# Fitting a minibinder to a phospholipase D-like protein

The target is a phospholipase D-like domain-containing protein from Deinococcus, possibly just one domain of it. Its binding site consists mostly of helices and adjoining loops, and the binder is an 82-residue helical miniprotein.

Target sequence: MTRALTLLLSLTGAASAAPVGYAKVLDLISTAQTRVLLYAPQVTDAALADALRLKAIEGVPTYLVTVPYFSYQPGSTVNGLALAGARVFEANINSVEAVLIVDDKVFTGRTFGKTNASLQYLGNSPAVTNKQVKWFEAAARTARPLSAWNAAQRLWSLQK

Starting binder: EKISKDYLVDEFNELSDAAKKLKEEDEKKGNKRNSNFIKNIFKLLEDIKEVLKDDDMSDERKKFLFFVLEMQLEDIEERINR

Structure prediction before any mutation:
């Protein structure tokens, strides 16, 4: 686990986190206007992938940091997202805790990207948002961009 | 159906032309809606062009190039028609 993700958890503050249901999270992504930033170890959830794809098509900056091991699995959506114009980066991050930033709103939670899990809403204050965006940017800087060529090769190799 | 190098070159040129058209349409509207997709397509075309230099491409490589070109042509045509 990176120390940046540990700082994320330490910044949540006691008793301020609130659960937000999966359907509401998808609605927030669909209405995002400035950016969508997602760290998730894997994205196999089709509805989430659709929301991210559509947001990238709309021209809203859409970034995904993910773990490359899972991108070679048949159910992974990250290769298609890269080909659709989402900005996908791959890094060996040991955190199981997803981080989602929609405009200025910050969410965390386990298994998001794979399951329909609820997220914990951490807030939208500049202190919370800037810290998590800084963590995300650092993760993306150390990550490898997923090229259209590599994404296409993986999709080809995953076909029977 | 045979997949020839000449056919792949024709599809390469078709995708290149479609990407330029989509870019021009976005610029006329003053938006960057497809900008990262278009950037990725041009980088992909560079990679495909290098492979197309090989006069002795295997059937598997030809099938891969056909898969990529057809997939991206379908996507770009949807974007142009939206």
């Amino acid at each position: 686990m990176t120390r940046a993700l540990t700082l994320l958890l330490s910044l949540t503050g006691a008793a301020s986190a609130a659960p937000v249901g999966y359907a509401k999270v998808l609605d927030l992504i669909s209405t995002a206007q400035t950016r969508v930033l997602l760290y998730a170890p894997q994205v196999t959830d089709a509805a989430l992938a659709d929301a991210l794809r559509l947001k990238a098509i709309e021209g809203v900056p859409t970034y995904l940091v993910t773990v490359p091991y899972f991108s070679y699995q048949p159910g992974s959506t990250v290769n298609g997202l890269a080909l659709a114009g989402a900005r996908v980066f791959e890094a060996n991050i040991n955190s199981v805790e997803a981080v989602l930033i929609v405009d200025d709103k910050v969410f965390t939670g386990r298994t998001f990207g794979k399951t329909n899990a609820s997220l914990q809403y951490l807030g939208n204050s500049p202190a919370v948002t800037n810290k998590q965006v800084k963590w995300f940017e650092a993760a993306a800087r150390t990550a490898r961009p997923l090229s259209a060529w590599n994404a296409a090769q993986r999709l080809w190799s995953l076909q029977k | 159906e045979k997949i020839s190098k000449d056919y792949l070159v024709d599809e390469f040129n078709e995708l290149s032309d479609a990407a330029k058209k989509l870019k021009e349409e976005d610029e006329k509207k003053g938006n960057k809606r497809n900008s990262n997709f278009i950037k990725n397509i041009f980088k992909l075309l560079e990679d495909i062009k290098e492979v197309l230099k090989d006069d002795d491409m295997s059937d598997e490589r030809k099938k891969f190039l056909f898969f990529v070109l057809e997939m991206q042509l379908e996507d770009i045509e949807e974007r142009i028609n939206r």

All structures and binding outcomes here are computed predictions, not laboratory measurements. Every mutation is made in the binder, on the best design so far, and judged against that design.

## The rim and the patch around target Leu83

Design 1. Binder Glu78 and Arg82 only graze target Arg53 and Ile57, respectively. What do Glu78→Leu and Arg82→Gln do to predicted affinity?

Result: They raise it, and both are kept. Neither new residue makes a lasting contact, so the contacts do not explain the gain.

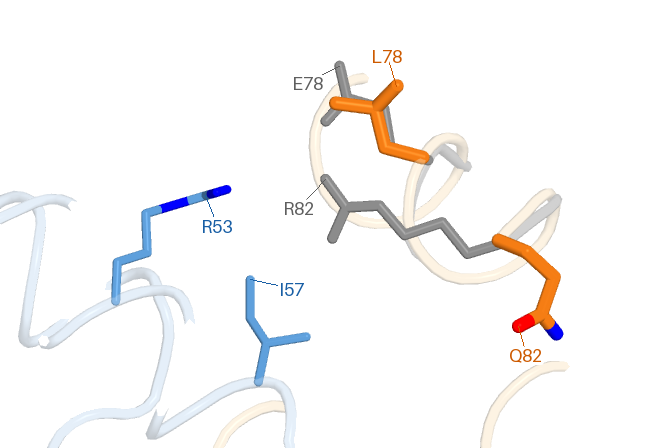
Glu78→Leu and Arg82→Gln near target Arg53 and Ile57, with old side chains gray, new ones orange and target residues blue. These views use one predicted model apiece and draw its polar contacts as dashes; some don't hold up in repeat predictions, and the text doesn't count them.

Design 2. Binder Met71, in helix 3, rests against target Leu83. Is Met71→Ile deleterious to predicted binding?

Result: Yes, severely. The binder has no reliable placement. Both residues are hydrophobic, so the site may need methionine's reach and flexibility.

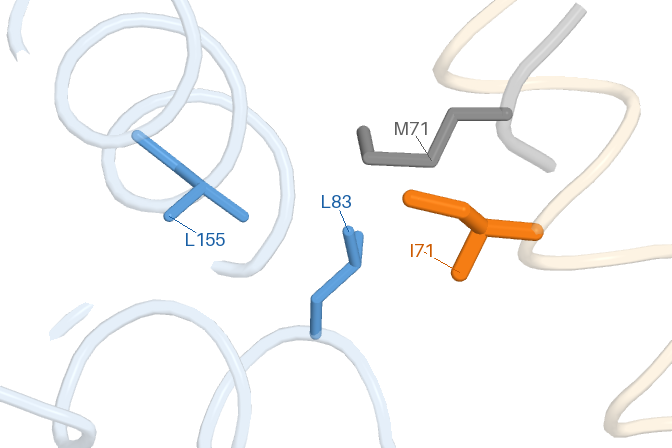
Met71→Ile beside target Leu83 and Leu155.

Design 3. Binder Phe37, in helix 2, covers target Ala84. If Phe37→Thr is made, does modelled binding suffer?

Result: Yes, greatly. No dependable complex emerges, perhaps because small, polar threonine cannot fill the space the ring leaves.

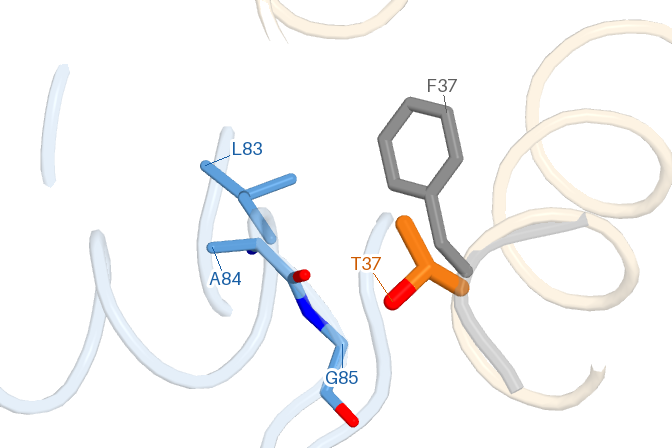
Phe37→Thr, overlaid on the earlier pose, near target Leu83, Ala84 and Gly85.

## The tryptophan helix and the loops across the site

Design 4. Binder Phe37 meets target Ala84, while binder Phe64 nestles among target Trp149, Ala152, Gln153 and Trp156. What do Phe37→Tyr and Phe64→Asn do to computed affinity?

Result: They lower it sharply, leaving the binder's position uncertain. Asparagine probably suits this hydrophobic surface poorly, though tyrosine's hydroxyl may also cost something.

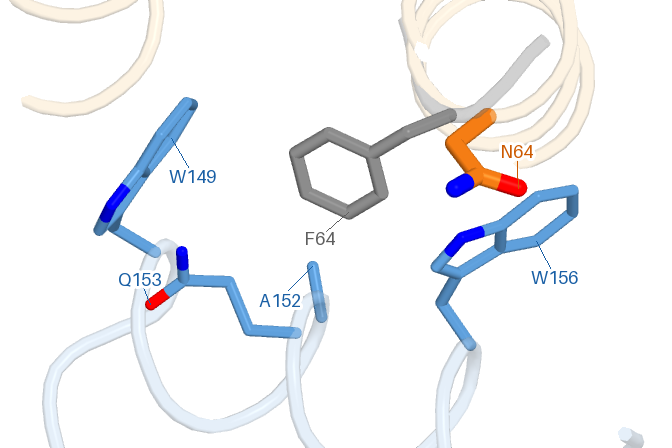
Phe64→Asn, overlaid on the earlier pose, among target Trp149, Ala152, Gln153 and Trp156.

Design 5. Binder Arg33, in a loop, lies against target Glu58, and binder Leu44 against target Ala148 and Trp149. Are Arg33→Leu and Leu44→Phe deleterious?

Result: Yes, strongly so in the prediction, which finds no convincing fit. Losing a positive charge beside glutamate could matter, as could crowding by the larger ring.

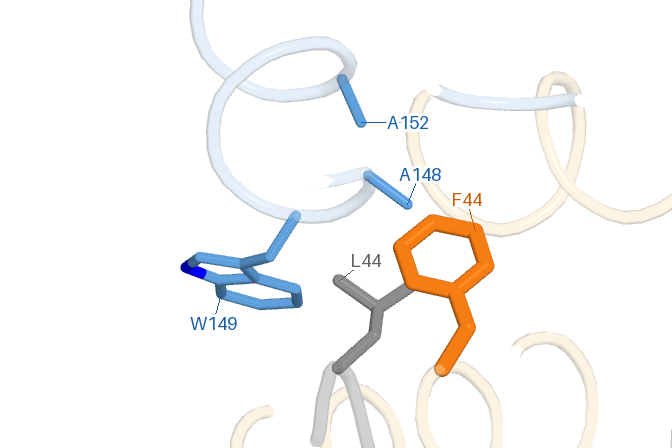
Leu44→Phe beside target Ala148, Trp149 and Ala152.

Design 6. Binder Arg33 touches target Glu58, and binder Asp47, in helix 2, touches target Trp149. With Arg33→Tyr and Asp47→Trp, does predicted binding suffer?

Result: Yes, badly, and the binder cannot be placed with confidence. Either bulky ring may be hard to accommodate.

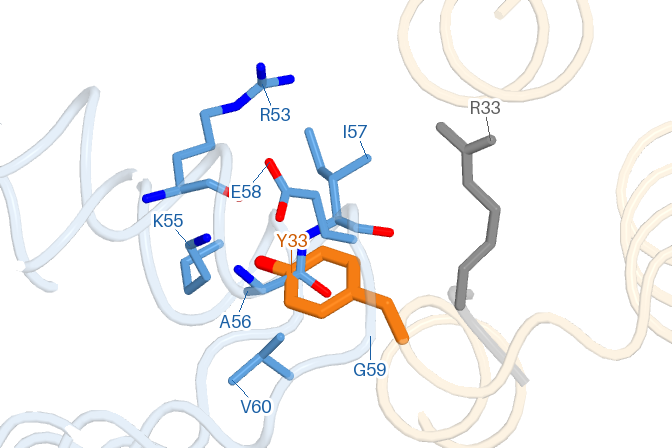
Arg33→Tyr, overlaid on the earlier pose, near target Ile57, Glu58 and Gly59.

Design 7. Binder Phe37 sits on target Ala84, while binder Glu60 leans on target Trp156 and hydrogen-bonds to it. What do Phe37→Tyr and Glu60→Ile do to expected affinity?

Result: They lower it greatly, with no trustworthy arrangement. Isoleucine's side chain cannot make that hydrogen bond, but Phe37→Tyr, shared with design 4, is also a suspect.

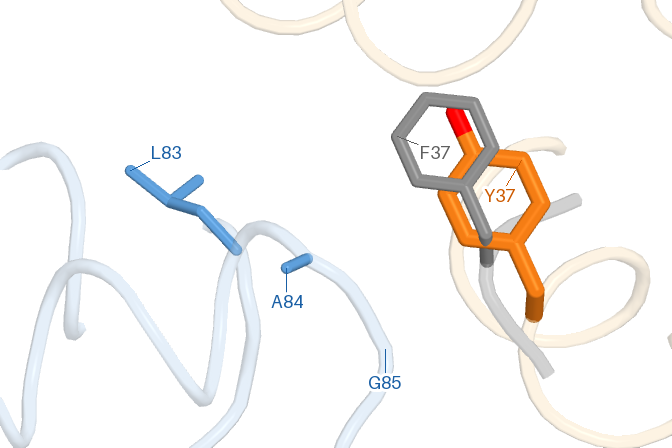
Phe37→Tyr beside target Leu83, Ala84 and Gly85.

Design 8. Binder Val51 touches target Trp149, and binder Phe64 spans target Trp149 to Trp156. Are Val51→Ile and Phe64→Ile deleterious to modelled binding?

Result: Yes, highly. The complex is poorly defined. Both positions stay hydrophobic, which suggests that shape matters too.

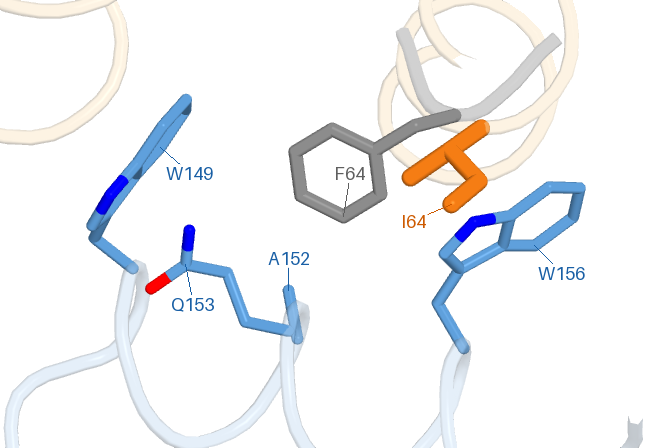
Phe64→Ile, overlaid on the earlier pose, among target Trp149, Ala152, Gln153 and Trp156.

Design 9. Binder Arg33 and Asp47 contact target Glu58 and Trp149, respectively. If Arg33→Lys and Asp47→His are made, does computed binding suffer?

Result: Yes, heavily, and no clear binding mode remains. Lysine keeps the charge but may lack arginine's reach, although this pair cannot separate the two effects.

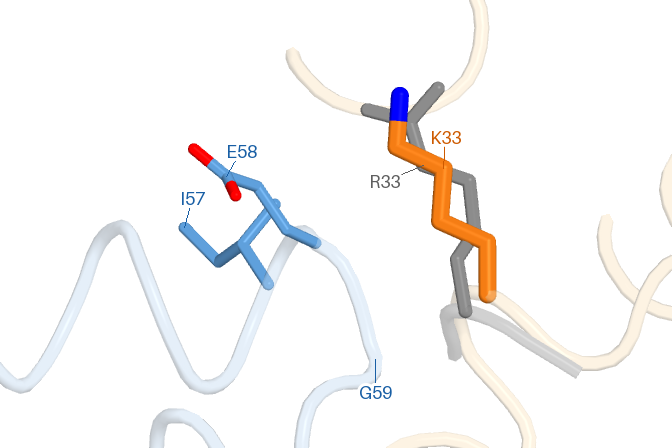
Arg33→Lys near target Ile57, Glu58 and Gly59.

## Along binder helix 3

Design 10. Binder Asp47 rests on target Trp149, and binder Asp75 forms a salt bridge with target Arg53. What do Asp47→His and Asp75→Tyr do to predicted affinity?

Result: They raise it greatly, and both carry forward. Binder His47 still meets target Trp149, while binder Tyr75 lies across target Arg53, Ile57, Leu83 and Ala84. Binder Gln72 gains a hydrogen bond to target Leu83's backbone, and binder Asn40 and Leu78 reach target Ala148 and Ile57. Binder Leu65 and Val68 leave target Trp149 and Ala152. Burying a hydrophobic patch plausibly outweighs the salt bridge, but neither mutation is tested alone.

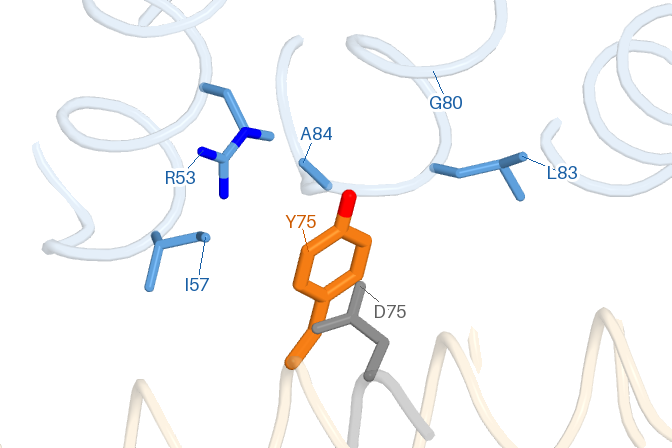
Asp75→Tyr among target Arg53, Ile57, Leu83 and Ala84.

Design 11. Binder Lys63 lies along target Trp156, and binder Tyr75 covers the patch around target Ile57 and Leu83. Are Lys63→Ile and Tyr75→Arg deleterious?

Result: Yes, predicted binding falls steeply, with no reliable placement. Arginine may be repelled by target Arg53, and isoleucine may miss the tryptophan.

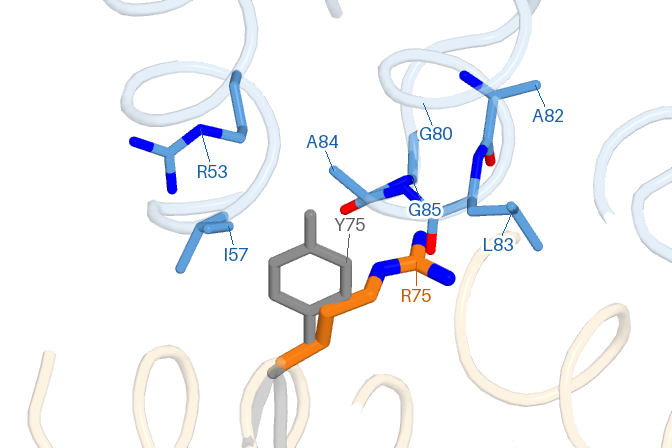
Tyr75→Arg, overlaid on the earlier pose, near target Arg53, Ile57, Leu83 and Ala84.

Design 12. Binder Phe64 spans target Trp149 to Trp156, and binder Phe67 meets target Leu155, Trp156 and Gln159. With Phe64→Ile and Phe67→Gln, does modelled binding suffer?

Result: Yes, severely. Binder Ile64 takes over Phe67's former partners, Gln67 makes no lasting contact, and Glu60 loses its hold on target Trp156, which binder Arg61 and Leu65 now touch. Without the rings, helix 3 appears to slide.

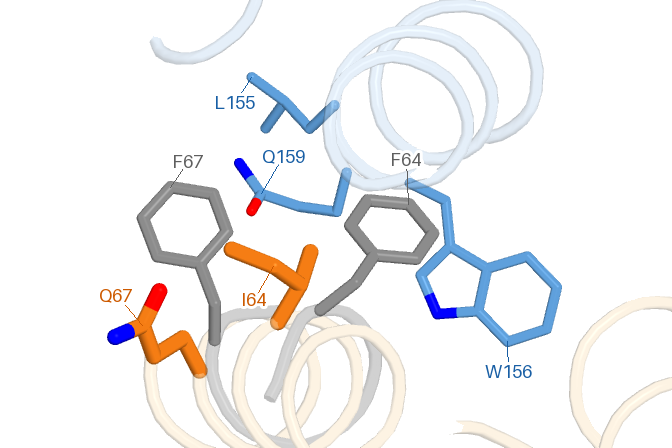
Phe64→Ile and Phe67→Gln near target Leu155, Trp156 and Gln159, with the old binder overlaid on the new pose.

Design 13. Binder Leu78 rests against target Ile57. What does Leu78→Phe do to expected affinity?

Result: It lowers it sharply. The ring keeps that contact, but binder Asn40 and Leu44 both lose target Ala148. Extra bulk may tilt the binder.

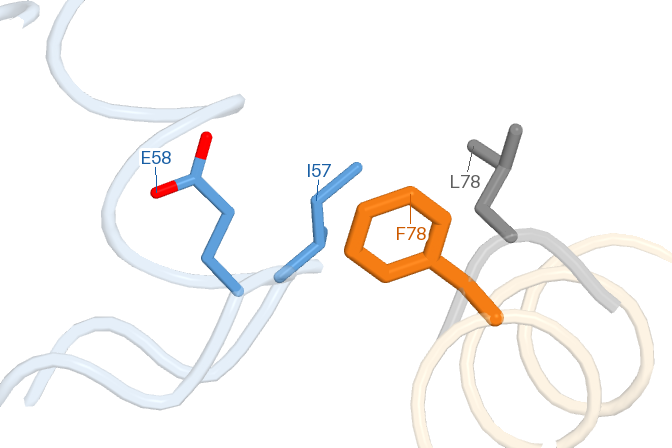
Leu78→Phe beside target Ile57 and Glu58.

## The target's loops and the flanking helices

Design 14. Binder Asn36, in helix 2, touches target Arg87 on a strand. Is Asn36→His deleterious?

Result: No, it is predicted to be advantageous, and it is kept. Histidine contacts target Gly85 as well as Arg87, probably because its flat ring covers more surface.

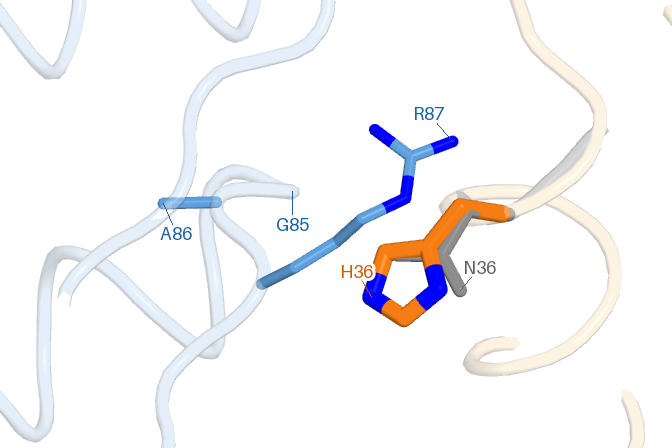
Asn36→His beside target Gly85, Ala86 and Arg87.

Design 15. Binder Phe64 sits among target Trp149, Ala152, Gln153 and Trp156. If Phe64→Ile is made alone, does computed binding suffer?

Result: Yes, greatly. Isoleucine moves to target Leu155 and Gln159, binder Val51 and Arg61 meet target Trp156, and contacts with target Glu58 and Ala148 are lost. The ring seems to hold the whole binder in register.

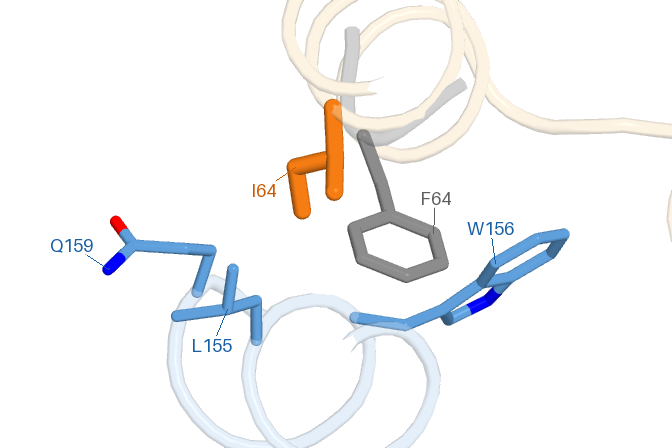
Phe64→Ile near target Leu155, Trp156 and Gln159, with the old binder overlaid on the new pose.

Design 16. Binder Arg33 contacts target Glu58 and Gly59. Binder Arg79 touches target Ile57 and hydrogen-bonds to the backbones of target Ala56 and Ala84. What do Arg33→Lys and Arg79→His do to predicted affinity?

Result: They lower it greatly. Binder Lys33 only brushes target Gly59, and binder His79 bonds to target Ile57's backbone, which binder Gln82 releases. Binder His36 gains hydrogen bonds to target Gly85 and Arg87, apparently without compensating. Both replacements may be too short.

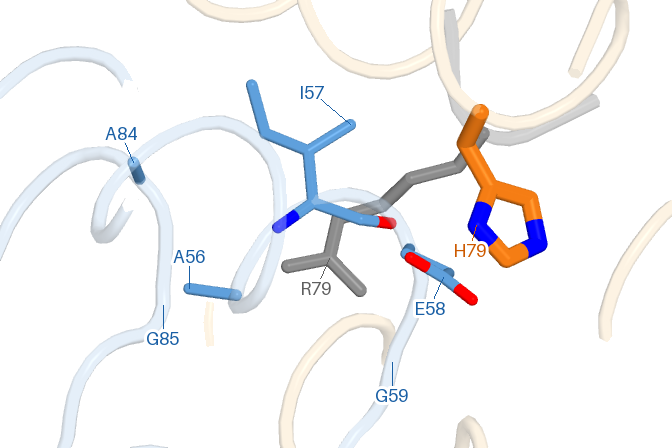
Arg79→His near target Ala56, Ile57 and Ala84.

Design 17. Binder Leu44 lies on target Ala148 and Trp149, and binder Arg79 bridges target Ala56 and Ala84. Are Leu44→Ile and Arg79→His deleterious to modelled binding?

Result: Yes, strongly. Binder Ile44 loses target Trp149, and binder His79 again trades the bridge for a bond to target Ile57's backbone. The repetition implicates the lost arginine, though no design isolates it.

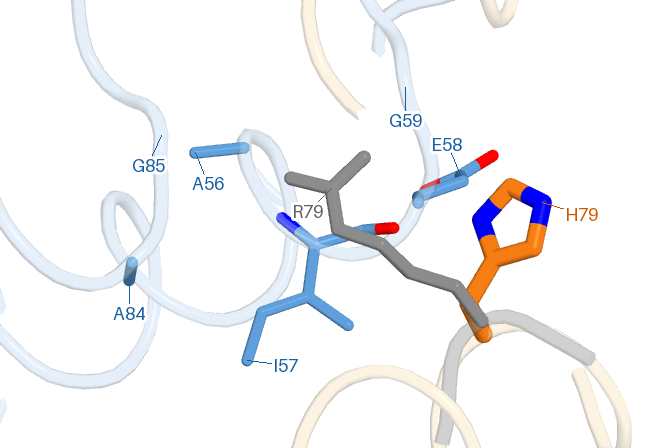
Arg79→His beside target Ala56, Ile57, Ala84 and Gly85.

## The whole interface

Design 14 is the best overall, with far better predicted binding than the start. It carries Asn36→His, Asp47→His, Asp75→Tyr, Glu78→Leu and Arg82→Gln.

Final binder: EKISKDYLVDEFNELSDAAKKLKEEDEKKGNKRNSHFIKNIFKLLEHIKEVLKDDDMSDERKKFLFFVLEMQLEYIELRINQ

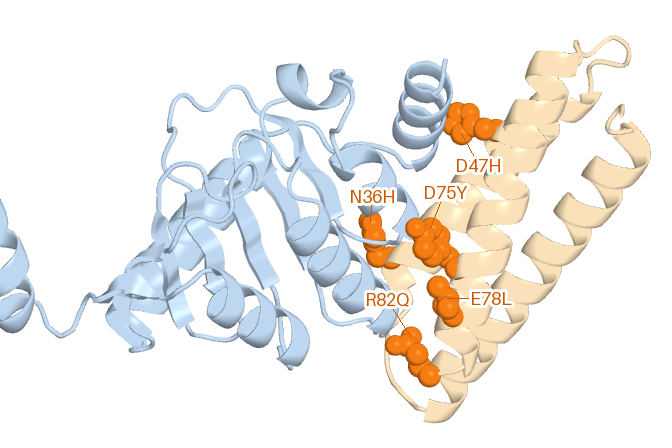
The final complex, with the target pale blue, the binder pale orange and side chains that differ from the start as orange spheres.

The predictions favor a binder that covers two hydrophobic regions. Against the helix bearing target Trp149 and Trp156, they favor an aromatic ring at binder position 64, flanked by Leu44, His47, Val51, Glu60, Lys63 and Phe67. Around target Ile57, Leu83 and Ala84, they favor binder rings at 37 and 75, flexible methionine at 71 and leucine at 78. At the polar edges, they favor binder histidine at 36 and long arginines at 33 and 79.

Single mutations give the clearest warnings for predicted binding: avoid threonine at binder position 37, isoleucine at 64 or 71, and phenylalanine at 78. Apart from histidine at 36, the other preferences rest on paired mutations and are less certain.